The target was adenosylmethionine decarboxylase from the TACK group of archaea.

Target sequence: MSSEIRPKETQVIAELYDVAEKDFLDSPELMKKLLQDAADKSGVKVLHIHVHEFEPYGVSGFLMTDKGYVAIHTWPEHSYATINIVSFSEPSWSWDMYKIMVKFLKPGQQSAVEIKSGLDFR

Starting binder sequence: MDEFIEAVRRTDRPSAVLLAFVEDLAERSGSDEEYDDEIWRLFREYEALQAERAAALGIRFFGQ

Computed backbone of the complex, before any changes:
């Protein structure tokens, strides 16, 4: 029986531009609901949601689940957000959650990359 | 905070450490404001450590 080396974490890093759903970018309550709804669509157990509100604009949202973690940081004055999604279970979950987030936020343009990290090959 | 940083740096599962600290914080927080301040610091620090890791991966790519 051979042991194959695999990443401990798979991360999707994205930038969202021209976000049409601007209210989510500056409302802690709407961001909490977005994160909860995204987790529900993904079928994961929500362990923790936290949204930090900035002055004068913007929020940072964090969702911890049994499959992974989501962070979103917003600049509503620029209709811009960054998303970091880390799967510590199935690598595909990062992309599944990303697609759900995009459906909620409706960016005009997006850019996303995948990074494998942890104790995978350095 | 130093305990958290050391744990994240020493492990092959940084996200598992984050989960453990978040669960411990949620269990022992005395007020909503104290919880909000501490959880925010944990997430910020975790992201900083993950950025450090990503930079190391990028250095490896650029150094080929």
């Amino acid at each position: 029986m051979s042991s194959e080396i695999r990443p401990k974490e798979t991360q999707v890093i994205a930038e969202l531009y021209d976000v049409a759903e601007k209210d989510f970018l500056d409302s802690p309550e709407l961001m909490k609901k977005l994160l909860q709804d995204a987790a529900d669509k993904s079928g994961v157990k929500v362990l923790h949601i936290h949204v930090h509100e900035f002055e004068p604009y913007g929020v940072s949202g964090f969702l911890m689940t049994d499959k992974g973690y989501v962070a979103i940081h917003t600049w509503p004055e620029h209709s811009y957000a960054t998303i970091n999604i880390v799967s510590f279970s199935e690598p595909s979950w990062s992309w599944d959650m990303y697609k759900i987030m995009v459906k909620f936020l409706k960016p005009g343009q997006q850019s996303a990359v995948e990074i494998k990290s942890g104790l995978d090959f350095r | 905070m130093d305990e958290f940083i050391e744990a994240v740096r020493r492990t092959d599962r940084p996200s598992a450490v984050l989960l453990a600290f978040v669960e411990d914080l949620a269990e022992r927080s005395g007020s909503d404001e104290e919880y909000d301040d501490e959880i925010w610091r944990l997430f910020r620090e975790y992201e900083a450590l993950q950025a450090e890791r990503a930079a190391a991966l990028g250095i490896r790519f650029f150094g080929q």

Every structure and outcome described here reflects a computational prediction of the interface rather than a laboratory measurement.

## Mutant 1

Predicted binding after D12→L/L18→F/E47→A/R53→M was weaker than that of the starting design, which remained the running best. Originally, binder D12 formed a salt bridge with target K8, L18 lay against target M64 and Y69, E47 hydrogen-bonded to target H73 and N84, and R53 grazed target S117. The mutant could not be placed reliably on the target. Removing the two carboxylates may have mattered, but the four edits could not be judged separately.

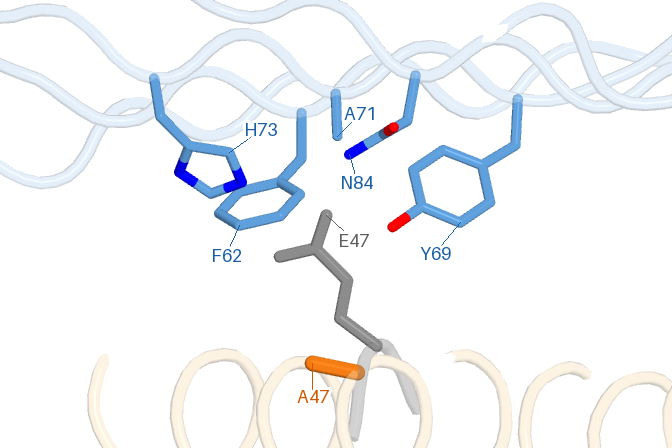
E47→A is overlaid on the earlier pose, with the old side chain gray, the new one orange, and target F62, Y69, A71, H73 and N84 blue. Throughout, dashed lines are the polar contacts of just the one model drawn; the text goes by what most predictions agree on, which may be fewer bonds.

## Mutant 2

In the F43→Y mutant, modelled recognition of the target was poorer than in the running best. Binder F43 had rested against target F62, whereas tyrosine left the binding arrangement uncertain. The added hydroxyl was probably costly to bury against a nonpolar ring, and phenylalanine was retained.

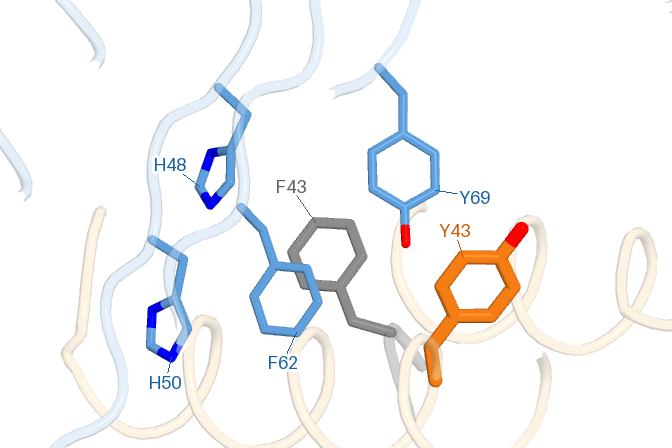
F43→Y is overlaid on the earlier pose beside target H48, H50, F62 and Y69.

## Mutant 3

For Q64→R, computed binding was higher, and this mutant became the running best. The binder's terminal glutamine had no consistent partner. Arginine lay against target F54, H73 and W75 and hydrogen-bonded to the backbone of target Y57 and T74. Its long side chain ends in a flat, charged group that suits both aromatic rings and backbone carbonyls, which probably anchored the tail.

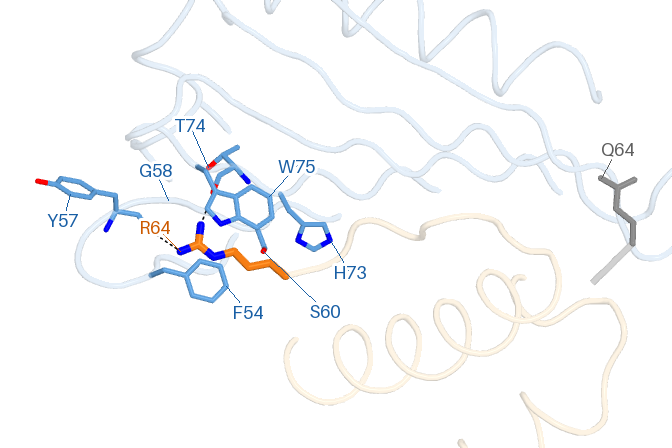
Q64→R is shown near target F54, Y57, H73, T74 and W75, with the old binder overlaid on the new pose.

## Mutant 4

S15→G appeared beneficial to predicted binding and was carried forward. Serine had touched target Y69 and F88 and hydrogen-bonded to target E9 through both side chain and backbone. Glycine kept only the backbone bond, but neighboring binder A16 gained its own to E9, and binder E47 gained a hydrogen bond to target Y69. The start of the helix may have settled more favorably without the hydroxyl.

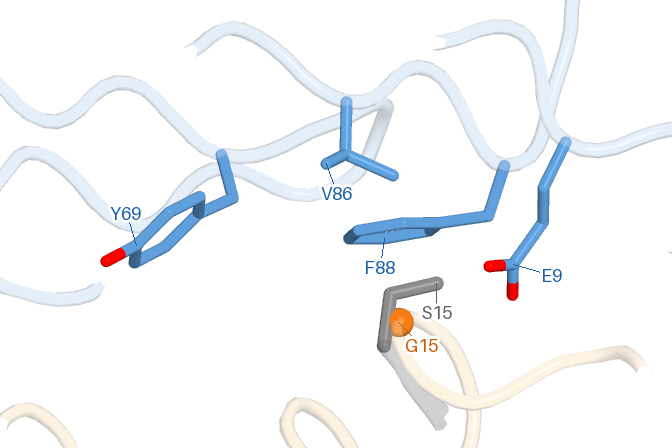
S15→G is shown with target E9, Y69, V86 and F88.

## Mutant 5

Binding after P14→R/F61→Y was predicted to be weaker, so neither edit was kept. Proline had brushed target E9, while arginine found no lasting partner. Tyrosine preserved the contacts of binder F61 with target I13 and N84 and added a hydrogen bond to target H73. However, binder G15 and A16 lost their backbone bonds to target E9, which may have outweighed that addition.

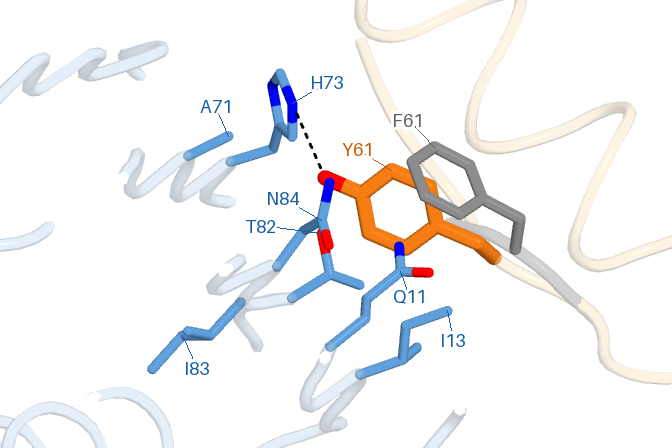
F61→Y is shown with target I13, H73, N84 and their neighbors.

## Mutant 6

In the D12→N/L18→G/F43→A/G63→V mutant, computed recognition was far poorer than in the running best. Binder position 12 exchanged target G118 for a hydrogen bond to D120, and V63 met target H73 more fully than glycine had. Meanwhile, binder position 18 lost target M64 and Y69, and position 43 lost target H48, H50 and Y69, keeping only F62. Removing two large hydrophobic side chains was the likeliest cause, although neither edit was isolated.

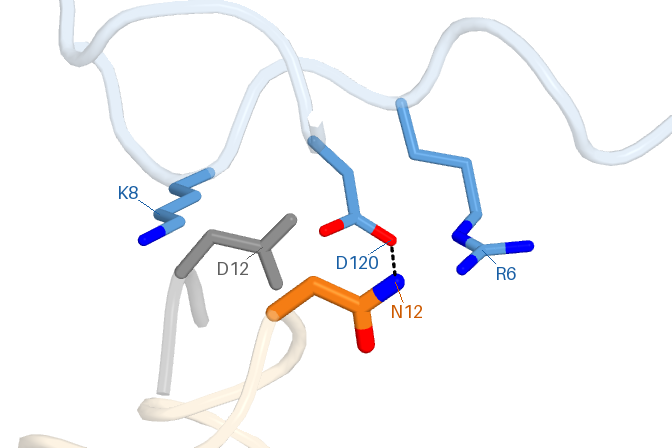
D12→N is shown near target R6, K8 and D120, with the old binder overlaid on the new pose.

## Mutant 7

For P14→R alone, predicted binding was lower, and proline stayed. As in mutant 5, its light contact with target E9 disappeared, binder G15 and A16 lost their bonds to E9, and binder D12 came close to that like charge. This edit was therefore sufficient to disrupt the region. Proline probably shaped the start of the helix so that its backbone faced the glutamate.

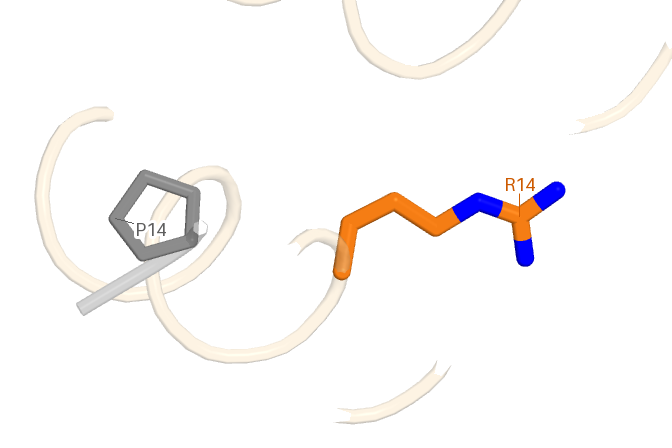
P14→R is shown with the old binder overlaid on the new pose and no target residue near enough to draw.

## Mutant 8

D12→N/R53→H/F62→M/R64→H appeared highly detrimental to modelled binding and was discarded. Binder N12 still touched target G118, but H53 lost the hydrogen bond to target Q11, and M62 lost both target E15 and the backbone bond to target T82. Of the partners of binder R64, histidine kept only target W75. The binder also shifted, consistent with several attachments loosening together.

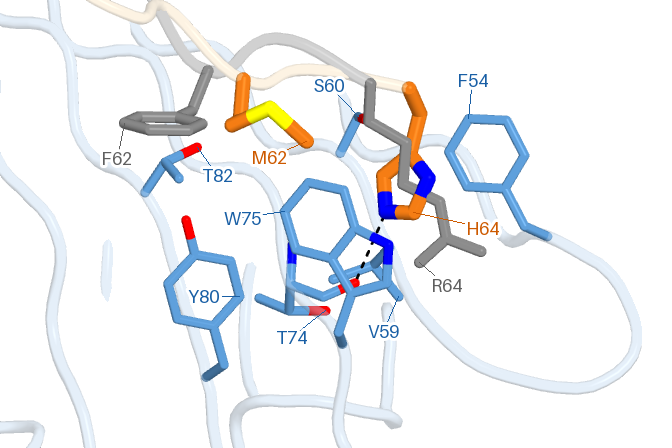
R64→H/F62→M is shown with target F54, T74, W75, Y80 and T82.

## Mutant 9

Expected binding after F62→H was about the same, leaving the running best unchanged. Histidine gave up the phenylalanine's packing against target E15 and T82 but kept the backbone hydrogen bond to T82. At this binder position, the main chain seemed to matter more than the ring.

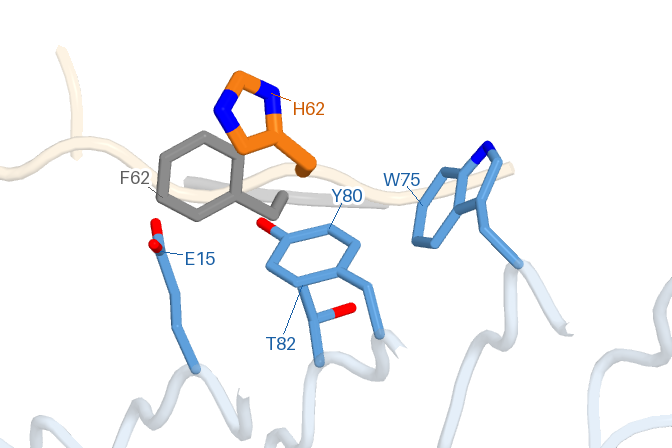
Binder F62→H is shown with target E15, W75, Y80 and T82.

## Mutant 10

In the D12→L/G63→F mutant, predicted recognition roughly equaled that of the running best, and the edits were not adopted. Leucine kept the contact with target G118 and added F121, while phenylalanine leaned on target H73, which glycine had only skimmed. Binder F62 lost its packing against target E15 and T82, so gains and losses may have cancelled.

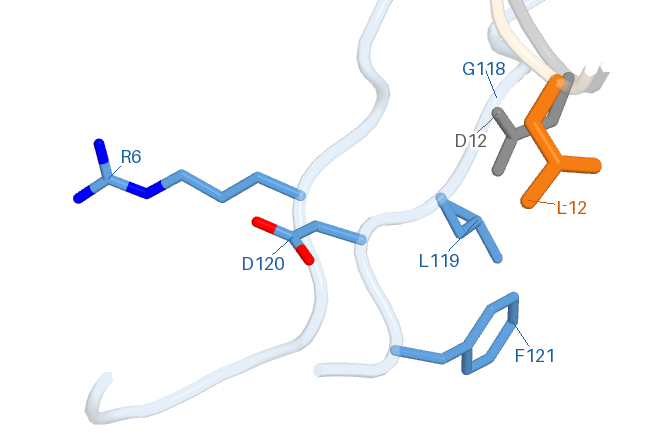
D12→L is shown with target R6, G118, L119, D120 and F121.

## Mutant 11

For R13→N/R64→Q, computed binding was much lower, and both arginines were retained. No dependable bound arrangement emerged. Binder R13 had only grazed target P7 and E9, making loss of the extensive R64 contacts the more obvious explanation. Yet the starting design had docked with Q64, so the edit at position 13 may also have contributed.

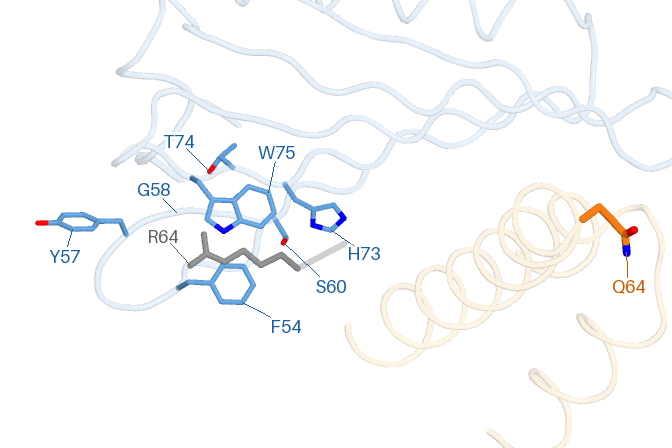
R64→Q is overlaid on the earlier pose beside target F54, Y57, H73, T74 and W75.

## Mutant 12

Y35→A/R64→D appeared detrimental to predicted binding and was set aside. Alanine lost the tyrosine's packing and hydrogen bond with target H48, aspartate kept none of the arginine's contacts, and the binder moved on the target. A short, negative side chain is a poor match for aromatic faces and backbone carbonyls, although either edit could have caused the decline.

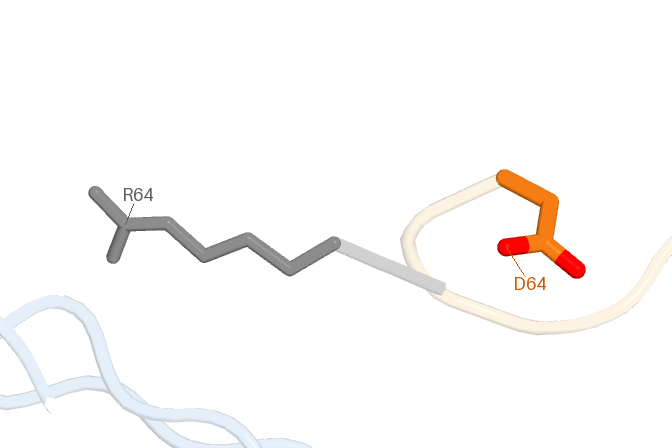
R64→D is shown with the old binder overlaid on the new pose and no target residue within drawing range.

## Mutant 13

Modelled binding after G15→L was stronger, giving a new running best. Leucine preserved the backbone bond to target E9 and reached target M64, G68, Y69, V86 and F88. Covering this largely hydrophobic patch probably supplied the gain. Because glycine had already outperformed serine, size alone could not explain the series; the patch may have disfavored a polar hydroxyl.

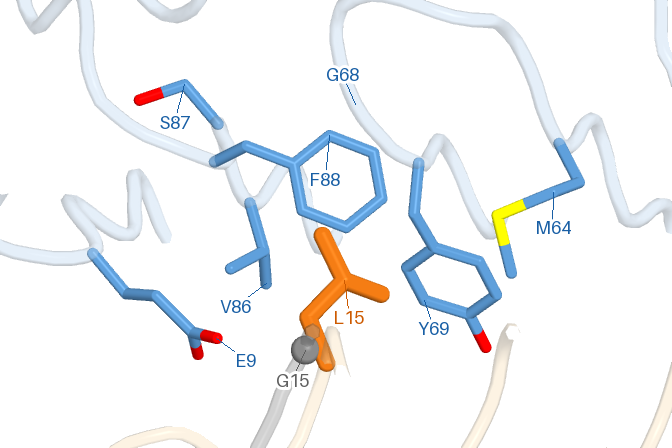
G15→L is shown with target E9, M64, G68, Y69, V86 and F88.

## Mutant 14

In the Y35→V mutant, predicted recognition was far poorer than in the running best, so tyrosine stayed. Valine could not replace the hydrogen bond to target H48. Binder V22 also lost H48, and binder D36 and I39 lost target H50, suggesting that the short, branched side chain unsettled this whole edge of the interface.

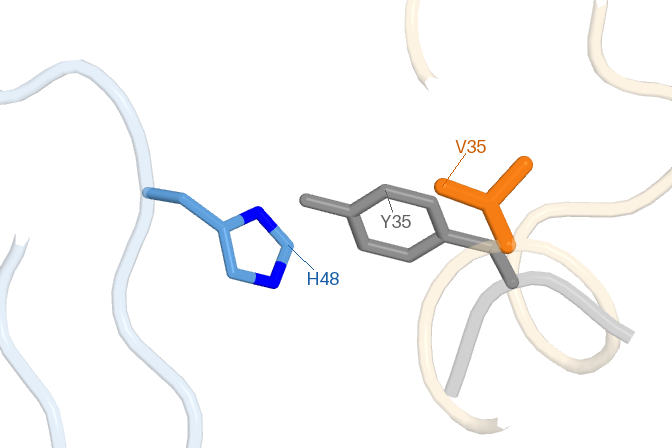
Y35→V is shown with target H48.

## Mutant 15

For R13→K/L19→Q, expected binding was much lower, and the pair was dropped. Lysine, like arginine, only brushed target E9, and glutamine touched the same target L47, M64 and F88 as leucine. Binder A16, however, lost its bond to target E9. Burying a polar amide among hydrophobic residues was a plausible penalty, though it was not tested alone.

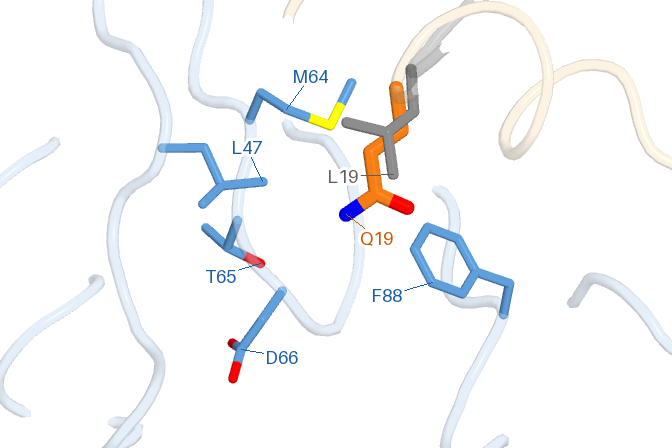
L19→Q is shown with target L47, M64, T65, D66 and F88.

## Mutant 16

A16→Q/G63→I appeared beneficial to computed binding, and both edits entered the running best. Glutamine kept the backbone bond to target E9 and added contact with target F88. Isoleucine rested on target H73, which glycine had scarcely reached, and binder F61 gained target T82 and I83. Added packing at either site could have accounted for the improvement.

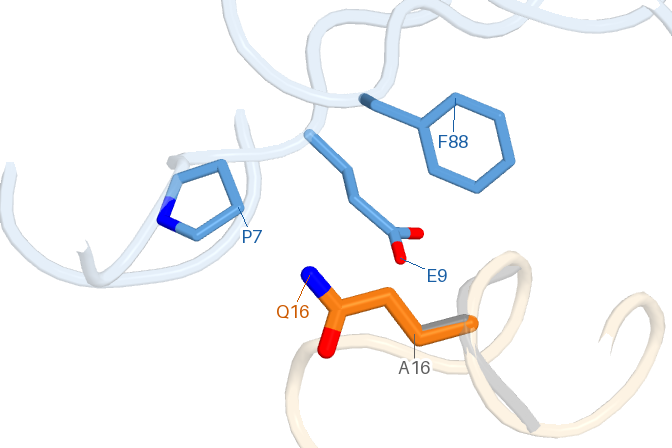
A16→Q is shown with target P7, E9 and F88.

## Mutant 17

Predicted binding after L15→G/Y35→K/W40→Y/F62→I was stronger, and all four edits were carried forward. Binder Y40 kept the tryptophan's contacts with target H50, H52 and F62, lost F54, and added a hydrogen bond to H52. Binder I62 lost target Y80 but kept W75 and the backbone bond to T82.

Glycine surrendered the leucine's hydrophobic contacts, and lysine lost the hydrogen bond to target H48. Binder D36 now bonded to H48, perhaps compensating, although the same exchange had not rescued mutant 12. The contacts did not fully explain the gain, and no single edit could be credited.

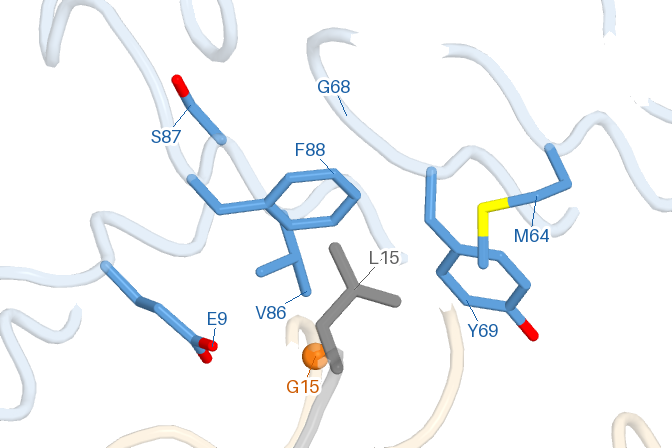
L15→G is shown with target E9, M64, G68, Y69, V86 and F88.

## Mutant 18

In the L18→E mutant, modelled recognition was far poorer than in the running best, and leucine was retained. Leucine had lain against target M64 and Y69. Glutamate kept only M64, and binder E47 lost its hydrogen bond to target Y69. Stripping water from a carboxylate to place it on a nonpolar surface was the probable cost.

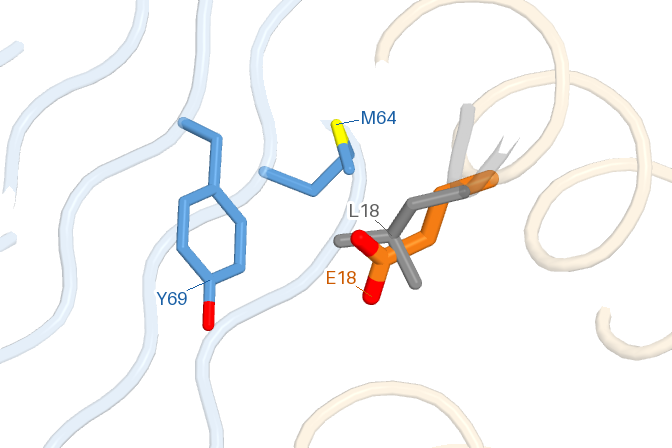
L18→E is shown with target M64 and Y69.

## Mutant 19

For I39→V, predicted binding was essentially steady, and the edit was not adopted. Both side chains touched target H48, suggesting that the extra carbon of isoleucine contributed little.

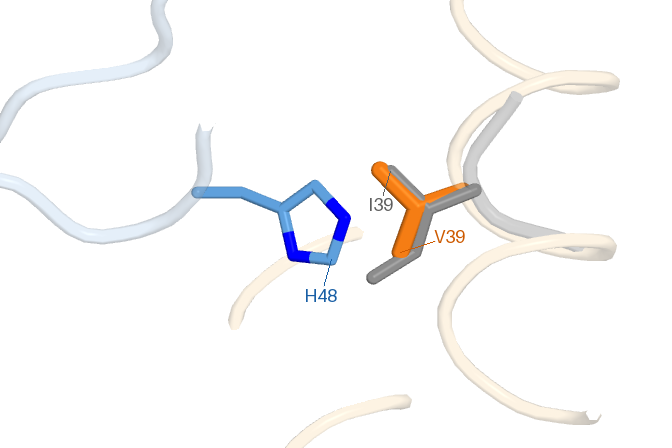
I39→V is shown with target H48.

## What the predictions favored

The best design overall was mutant 17, which carried S15→G/A16→Q/Y35→K/W40→Y/F62→I/G63→I/Q64→R relative to the start. Its predicted binding was far better than the starting design's, and its interface was modelled with confidence.

Final binder sequence: MDEFIEAVRRTDRPGQVLLAFVEDLAERSGSDEEKDDEIYRLFREYEALQAERAAALGIRFIIR

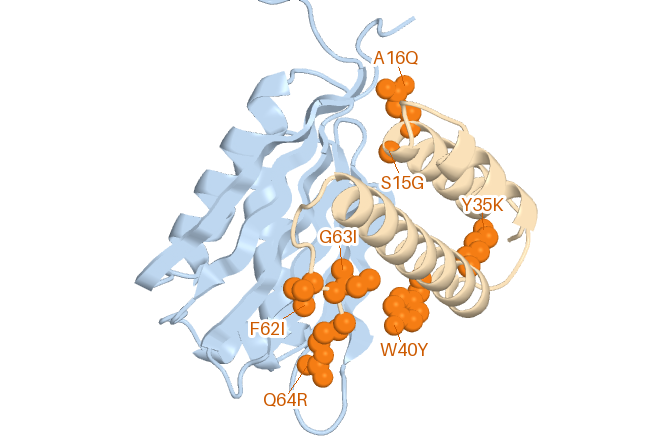
The whole final complex is shown with the target pale blue, the binder pale orange, and side chains that differ from the start as orange spheres.

The predictions favored a hydrophobic center, with binder L18, L19 and F43 covering target F62, M64, Y69 and F88. Around it lay hydrogen bonds from binder D36 to target H48 and H50, from binder Y40 to target H52, and from binder E47 to target Y69, H73 and N84. Every running best offered target H48 a polar partner, from binder Y35 or D36.

Near target E9, the favored arrangement was proline at binder position 14, followed by backbone hydrogen bonds from positions 15 and 16, with glycine or leucine at 15. In the tail, binder F61 covered target I13 and N84, position 62 tolerated several side chains while its backbone bonded to target T82, and R64 reached target F54, H73 and W75. The changes to avoid, by these predictions, were adding polarity to the hydrophobic center or shrinking its side chains, leaving target H48 without a hydrogen bond, and replacing binder P14 or R64.